# Fitting a nanobody to the helices of a DUF465 protein

The surface this nanobody (VHH) covers is helical, with acidic, basic and nonpolar side chains lying close together. It belongs to a DUF465 domain-containing protein from Pseudomonadota. Every structure and binding change described here comes from computation, and none from experiment.

Target: MFADKEELIRQELYELQMEHQALDAMIHRMAGEATVDQLQIRRLKKTKLRLKDRIEHLRSELIPDLDA

Starting binder: DVQLQASGGGSVQAGGSLRLSCVASQNTKEEELMGWYRQVPGSQRERVALIEPQVPVVAGSVEGRFTISRDNAKNSIYLQMNNLKPEDSAVYYCRANGGVSYWGQGTQVTVSS

Numbering runs sequentially along each chain and follows no antibody scheme. Mutations are always in the binder. Each design is made from the running best, initially the starting binder, and is compared with it.

## The central glutamate and its surroundings

Q: Is L50F+S101R predicted to help or harm binding?

A: It harms predicted binding greatly and is set aside. In the starting binder, L50 in CDR2 rests against target E19, and S101 in CDR3 hydrogen-bonds to target E12. The mutant has no reliable modelled placement, so its contacts are unknown. Both replacements add bulk, and either could be responsible.

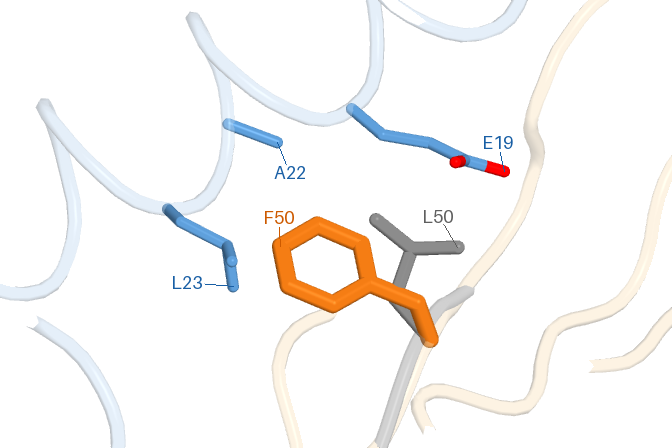
L50F laid onto the earlier pose near target E19, A22 and L23, with the old side chain gray, the new one orange and target residues blue. The close-ups each come from a single predicted structure, whose polar contacts are dashed; the discussion ignores those that don't recur across predictions.

Q: Does P53F+V57A+N97L leave predicted affinity intact?

A: No, it drops steeply, and the starting binder stays. In CDR2, P53 lies against target R43 and V57 against target A22 and M26, while N97 in CDR3 hydrogen-bonds to target E19. No dependable complex emerges for the mutant. Leucine cannot make that hydrogen bond and alanine offers less surface, but these possible costs cannot be separated from the change at 53.

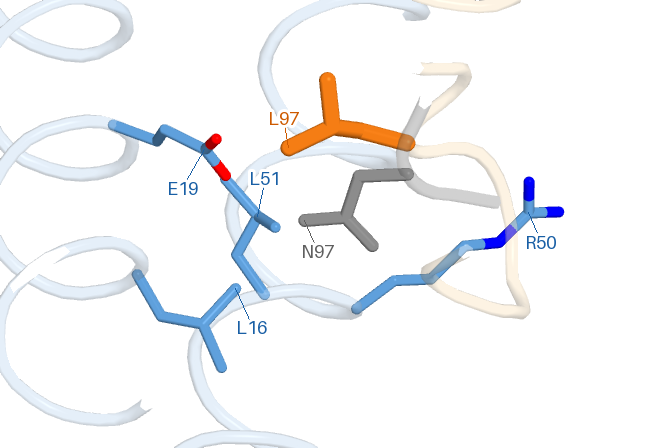
N97L beside target L16, E19, R50 and L51.

Q: What verdict would you give G99N?

A: Favourable: predicted binding goes up, and this becomes the running best. Position 99 in CDR3 makes a backbone hydrogen bond to target R54 both before and after. The gains lie nearby: binder R95 adds a salt bridge to target E15, and the backbones of binder N97 and G98 bond to target R50, although framework Q44 loses its bond to target Y14. Replacing a flexible glycine may settle the loop into a useful shape.

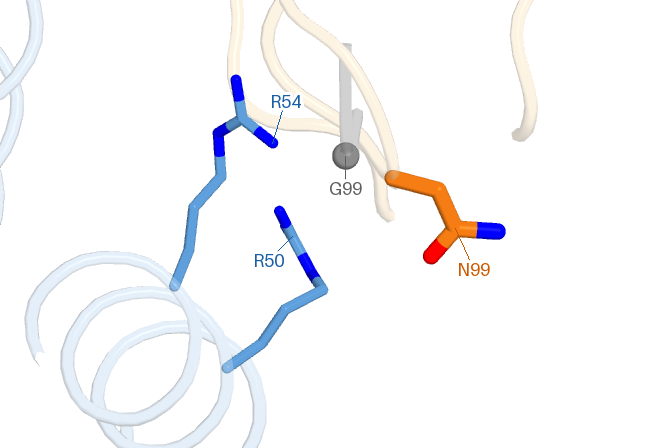
G99N with target R50 and R54.

## The acidic patch under CDR3

Q: Should we expect L33Y+E52P+R95N to weaken or strengthen the grip?

A: It is predicted to weaken it sharply, so the G99N design stays. L33 in CDR1 touches target E19, L23 and L51, and E52 in CDR2 touches target L44 and hydrogen-bonds to target T47. Binder R95 forms salt bridges with target E12, E15 and E19. The mutant cannot be placed with confidence. Losing a positive charge amid these glutamates is a plausible cause, though the bulky tyrosine or rigid proline could also matter.

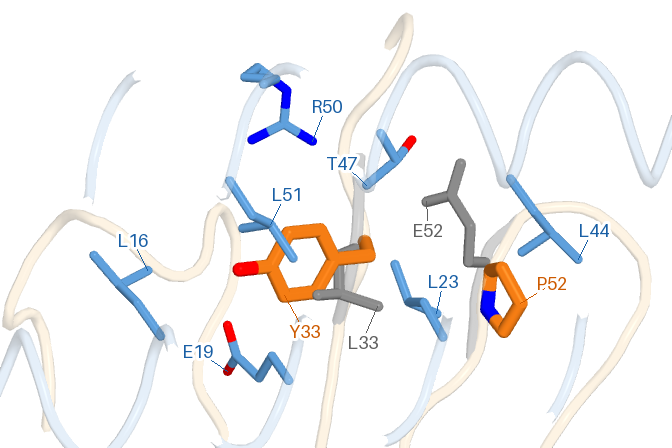
L33Y+E52P laid onto the earlier pose, near target E19, L23, L44, T47 and L51.

Q: Does P56Y+R95V+V100I help or harm the modelled binding?

A: It does severe harm in the model, leaves no credible pose, and is discarded. Binder P56 only grazes target M26, and binder V100 only grazes target R54. R95 has the most to lose, since valine can neither reach as far nor pair with the target's glutamates. That makes it the likeliest cause, without isolating it.

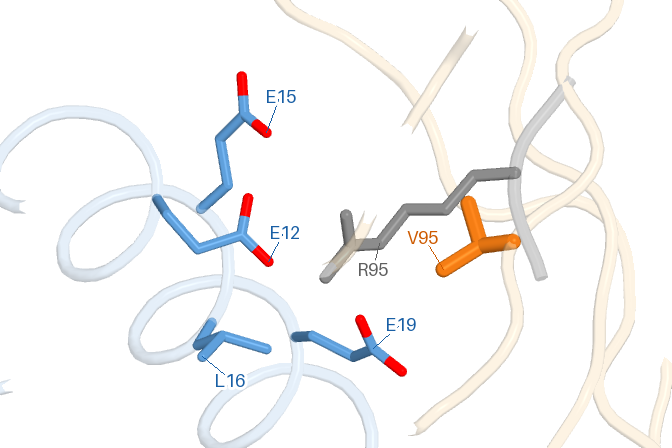
R95V facing target E12, E15, L16 and E19.

Q: Does predicted affinity survive N97E+N99D?

A: No, it falls a long way, and the running best stands. Binder N97 hydrogen-bonds to target E19 and, through its backbone, to target R50. The backbone of binder N99 bonds to target R54. The mutant's position is unresolved. Acids might seem to suit those arginines, but a glutamate at 97 would also face target E19, trading a hydrogen bond for probable repulsion.

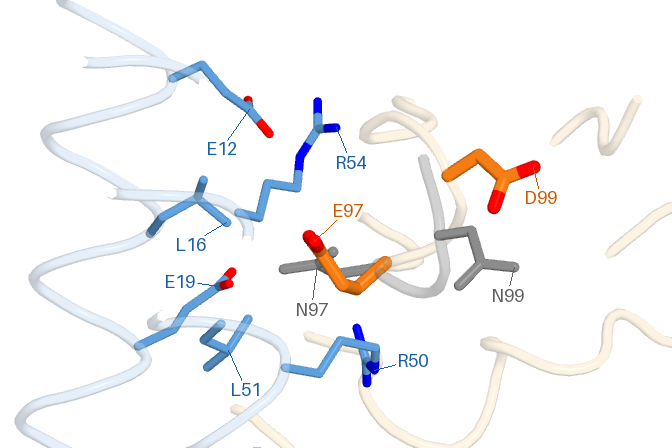
N97E+N99D laid onto the earlier pose, near target E12, E19, R50 and R54.

## CDR2 and the methionine patch

Q: How would you judge V55I+R95S for binding the target?

A: Very unfavourable: predicted binding plunges, and neither mutation is kept. V55 in CDR2 nestles among target M26, M30, Q40 and L44. Isoleucine adds just one carbon there, whereas serine at 95 removes the charge facing the acidic patch. With no trustworthy pose the cause stays uncertain, but every design so far that replaces R95 has fared very poorly.

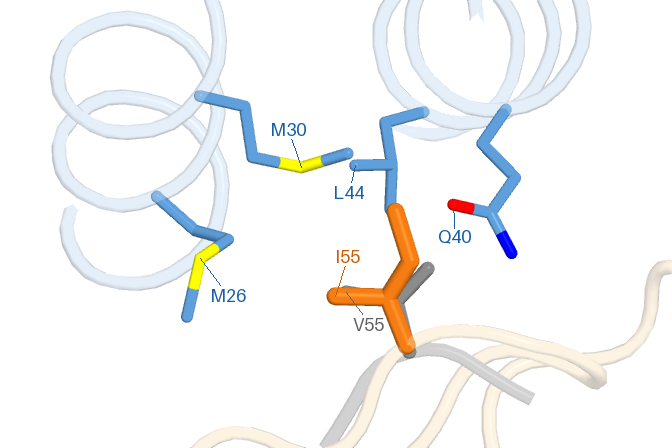
V55I among target M26, M30, Q40 and L44.

Q: Does L50K+P53K+V55L loosen or tighten the predicted grip?

A: It loosens it greatly, with no convincing complex, and the G99N design remains. Binder L50 lies against target E19, P53 brushes target R43, and V55 occupies the methionine patch. Lysine at 50 could in principle pair with the glutamate, but may be too enclosed for a charged group. Lysine at 53 would approach a like charge, and leucine changes the shape at 55.

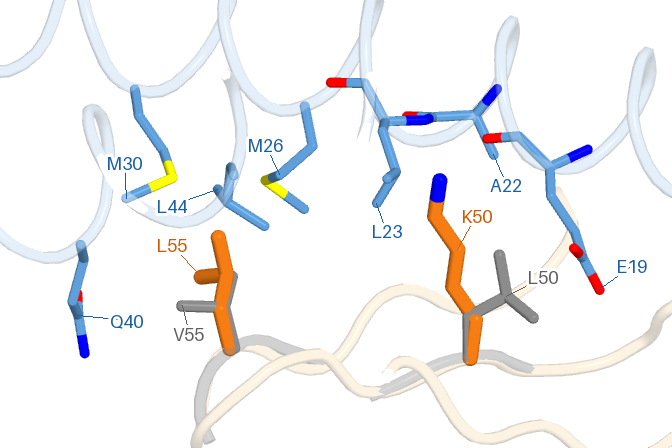
V55L+L50K laid onto the earlier pose, near target E19, L23, M26, M30 and L44.

Q: Is L50E+V55T expected to help or harm?

A: It harms predicted binding badly and is dropped. Again the binder finds no settled position. Glutamate at 50 would put a negative charge where leucine meets target E19. Threonine at 55 keeps valine's shape but brings a hydroxyl toward target M26, M30 and L44. Both changes plausibly make these surfaces costlier to shield from water.

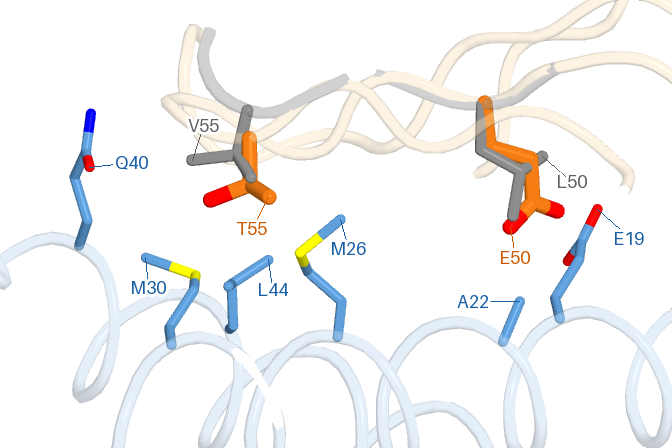
V55T+L50E laid onto the earlier pose, near target E19, A22, M26, M30 and L44.

## Along the target's basic helix

Q: Does E32D+E52V leave predicted affinity intact?

A: No, it actually rises a great deal, giving a new running best. E32 in CDR1 has no steady contact, whereas the shorter D32 hydrogen-bonds to target T47 and forms a salt bridge with target R50. V52 gives up the glutamate's hydrogen bond to target T47, still touches that residue and target L44, and also reaches target L23. Binder L33 gains contact with target T47, while binder R95 loses its bridge to target E15. The pair seems to put charge beside an arginine and hydrocarbon beside leucines, though neither mutation is tested alone.

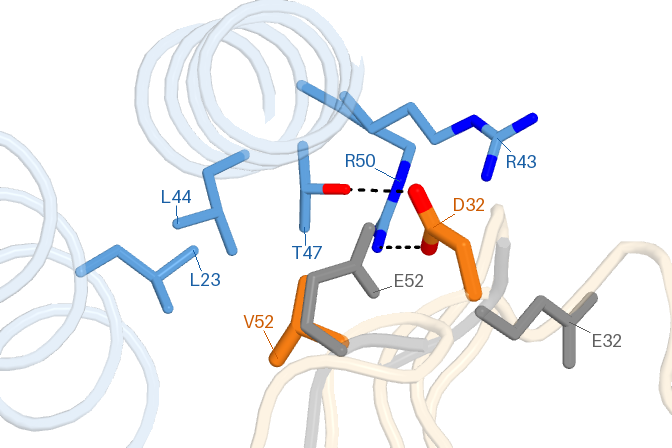
E52V+E32D with target L23, R43, L44, T47 and R50.

Q: What is the verdict on E31V+L50F+P53D?

A: Favourable: predicted binding goes up, and all three join the running best. Binder F50 extends leucine's contact with target E19 to target A22 and L23. Binder D53 stays against target R43, adding a salt bridge to it and a backbone hydrogen bond to target Q40. Position 31 in CDR1 has no steady contact as either residue. Elsewhere, binder R95 regains target E15, and framework R47 leaves target A22.

The broader ring and the matched charge are both plausible contributors. L50F also appeared in the first design, so that loss may have come from S101R or from the different surrounding sequence.

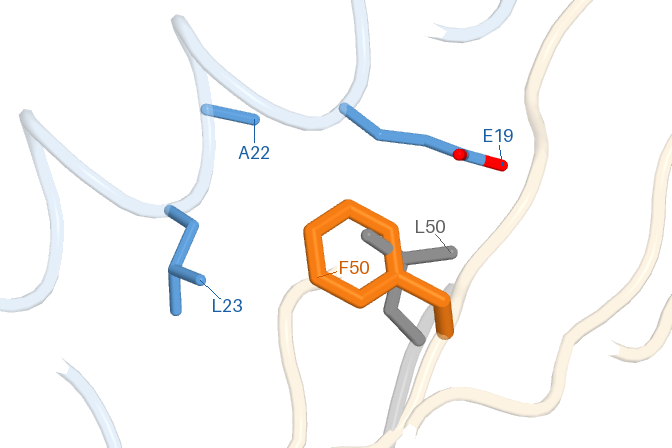
L50F against target E19, A22 and L23.

## The nonpolar surface under CDR2

Q: Would F50L+V55A+V100A weaken or strengthen the modelled grip?

A: It weakens the predicted grip and is not carried forward. Leucine at 50 keeps target E19 but loses target A22 and L23. Alanine at 55 keeps target Q40 but loses target M26, M30 and L44. Position 100 gives up only a faint touch on target R54. Other contacts shift both ways, but the smaller CDR2 side chains probably leave too much nonpolar surface uncovered.

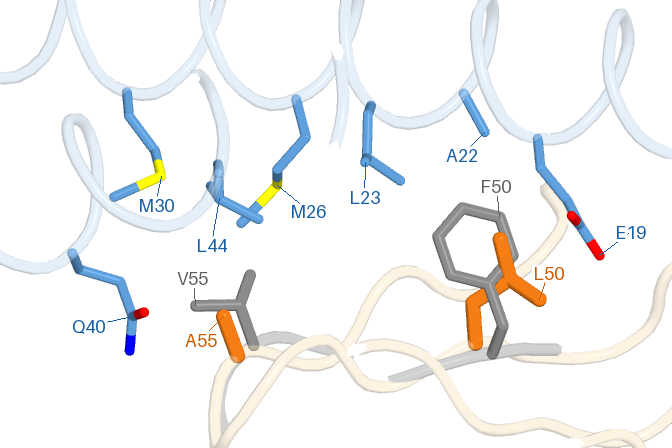
V55A+F50L with target E19, A22, L23, M26, M30, Q40 and L44.

Q: Does V55K help or harm predicted binding?

A: It harms it, so valine stays. Lysine still lies along target M26, M30 and Q40 but misses target L44, and binder V57 loses target A22. This single mutation suggests that a long chain with a charged tip fits the patch less well than a compact, branched hydrocarbon.

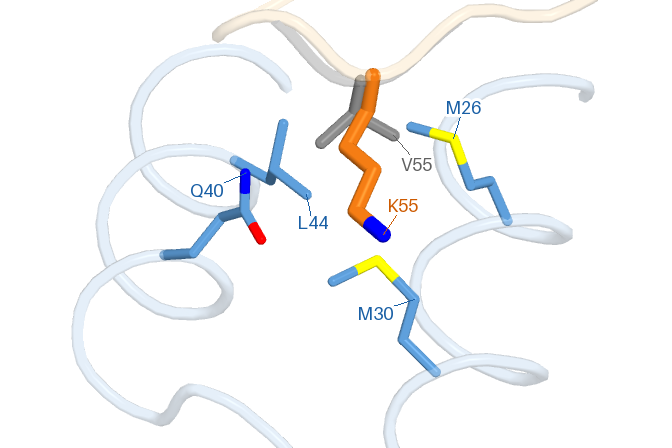
V55K among target M26, M30, Q40 and L44.

Q: Is predicted affinity preserved by F50I+V55G?

A: No, it drops heavily, and the running best is unchanged. Isoleucine at 50 touches only target E19, and glycine at 55 merely skims target Q40. Binder D53 also loses its salt bridge to target R43 and its backbone bond to target Q40. A few gains elsewhere do not compensate. Removing this much side chain, and adding glycine's flexibility, may unseat the neighbouring part of CDR2.

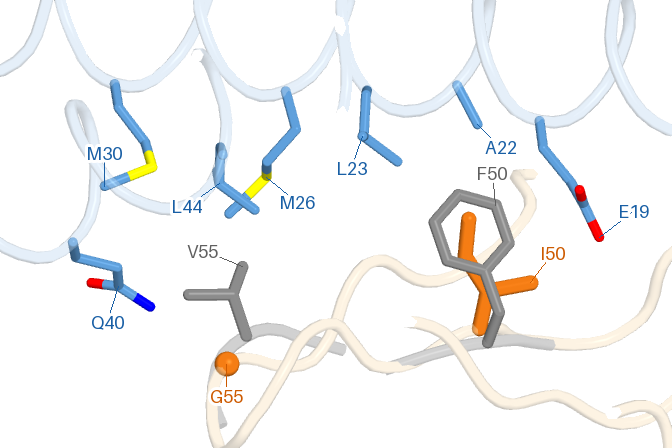
F50I+V55G with target E19, A22, L23, M26, M30, Q40 and L44.

Q: How would you rate V57T for binding the target?

A: Unfavourable: predicted binding goes down, and valine is retained. Threonine keeps contact with target M26 but loses target A22. Binder R95 is no longer close to the like charge of target R54, yet that does not rescue the design. Since threonine and valine are similar in size, the likely cost is a hydroxyl replacing a methyl on a nonpolar surface.

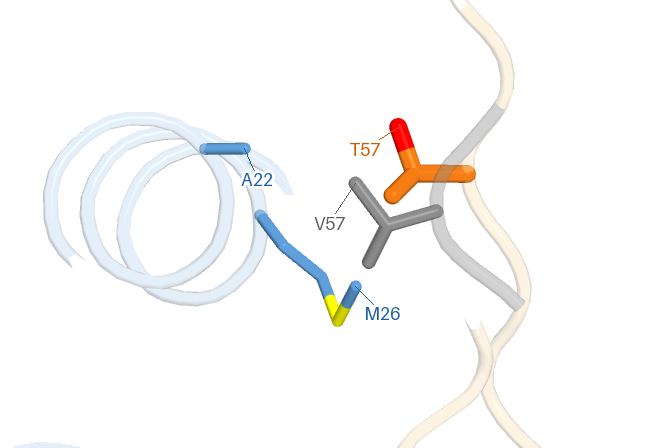
V57T beside target A22 and M26.

Q: Is V57K expected to weaken or strengthen the grip?

A: It weakens the predicted grip considerably and is set aside. Lysine likewise keeps target M26 and loses target A22, but the disturbance spreads. Binder Q44 leaves target Y14, binder F50 leaves target E19, and binder D53 loses its backbone bond to target Q40. Added length and charge seem harder to accommodate here than threonine's hydroxyl.

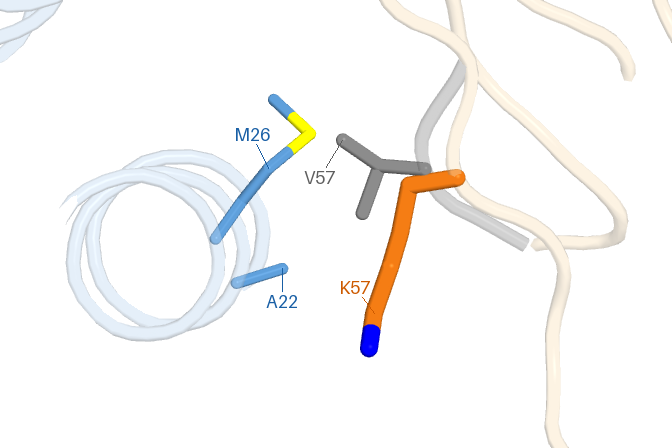
V57K beside target A22 and M26.

Q: Does F50Y help or harm binding in the model?

A: It harms predicted binding, so phenylalanine remains. Tyrosine still lies against target E19 and A22, and it hydrogen-bonds to the target backbone at E19 and L23, but loses the nonpolar contact with target L23. Helical backbone groups generally have hydrogen-bond partners already, so the new bonds may not repay the cost of taking a hydroxyl out of water.

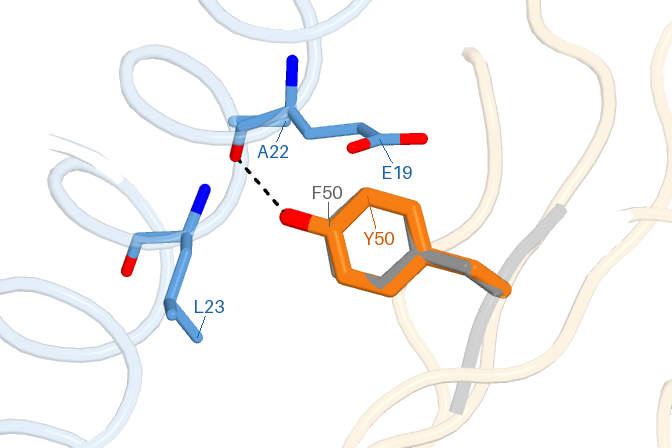
F50Y against target E19, A22 and L23.

## The polar edge under CDR3

Q: Does S101G leave the computed affinity intact?

A: No, it falls sharply, and serine stays. Binder S101 hydrogen-bonds to target E12 and R54, while glycine makes no steady contact. Binder N97 also loses its bond to target E19, and binder N99 its backbone bond to target R54. The small hydroxyl appears to anchor much of CDR3, and glycine may loosen the loop further.

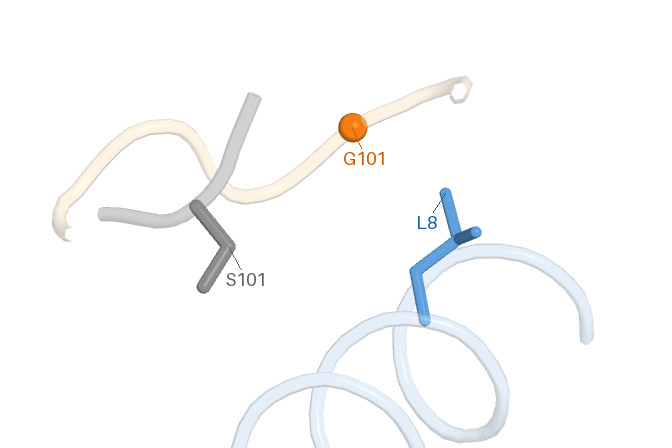
S101G with the old binder laid onto the new pose, showing target L8.

## The whole interface

The best design overall carries G99N, E32D+E52V and E31V+L50F+P53D. Its predicted binding is far better than the starting binder's, and its interface is modelled with confidence.

Final binder: DVQLQASGGGSVQAGGSLRLSCVASQNTKEVDLMGWYRQVPGSQRERVAFIVDQVPVVAGSVEGRFTISRDNAKNSIYLQMNNLKPEDSAVYYCRANGNVSYWGQGTQVTVSS

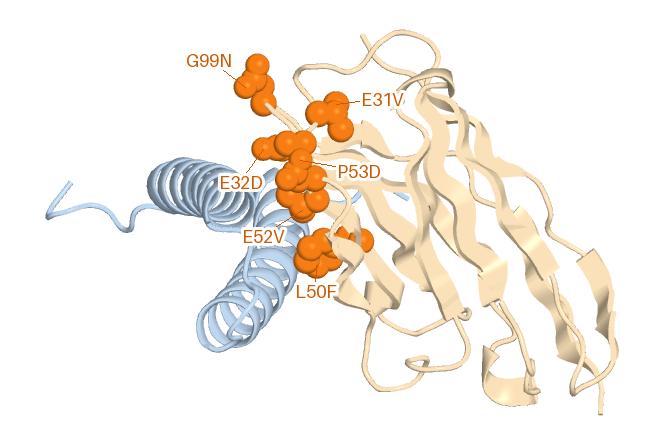
The final complex, with the target pale blue, the binder pale orange and side chains that differ from the start as orange spheres.

The predictions favour a nonpolar CDR2 surface. Binder position 50 does best with phenylalanine over target E19, A22 and L23. Compact valines suit 52 against target L44 and T47, 55 among target M26, M30, Q40 and L44, and 57 against target A22 and M26.

Around that surface, they favour matched charges: binder D32 by target R50, D53 by target R43, and R95 among target E12, E15 and E19. These preferences, like that for V52, rest on combined mutations. In CDR3, small neutral polar residues suit binder positions 97, 99 and 101, which bond to target E12, E19 and R54. Framework Y37 and W103 complete the cover of target E15.

The predictions argue against hydroxyls at binder 50 or 57, lysine at 55 or 57, and glycine at 101. With less certainty about individual causes, they also discourage shrinking 50 and 55, removing the charge of R95, and placing acids next to target E19.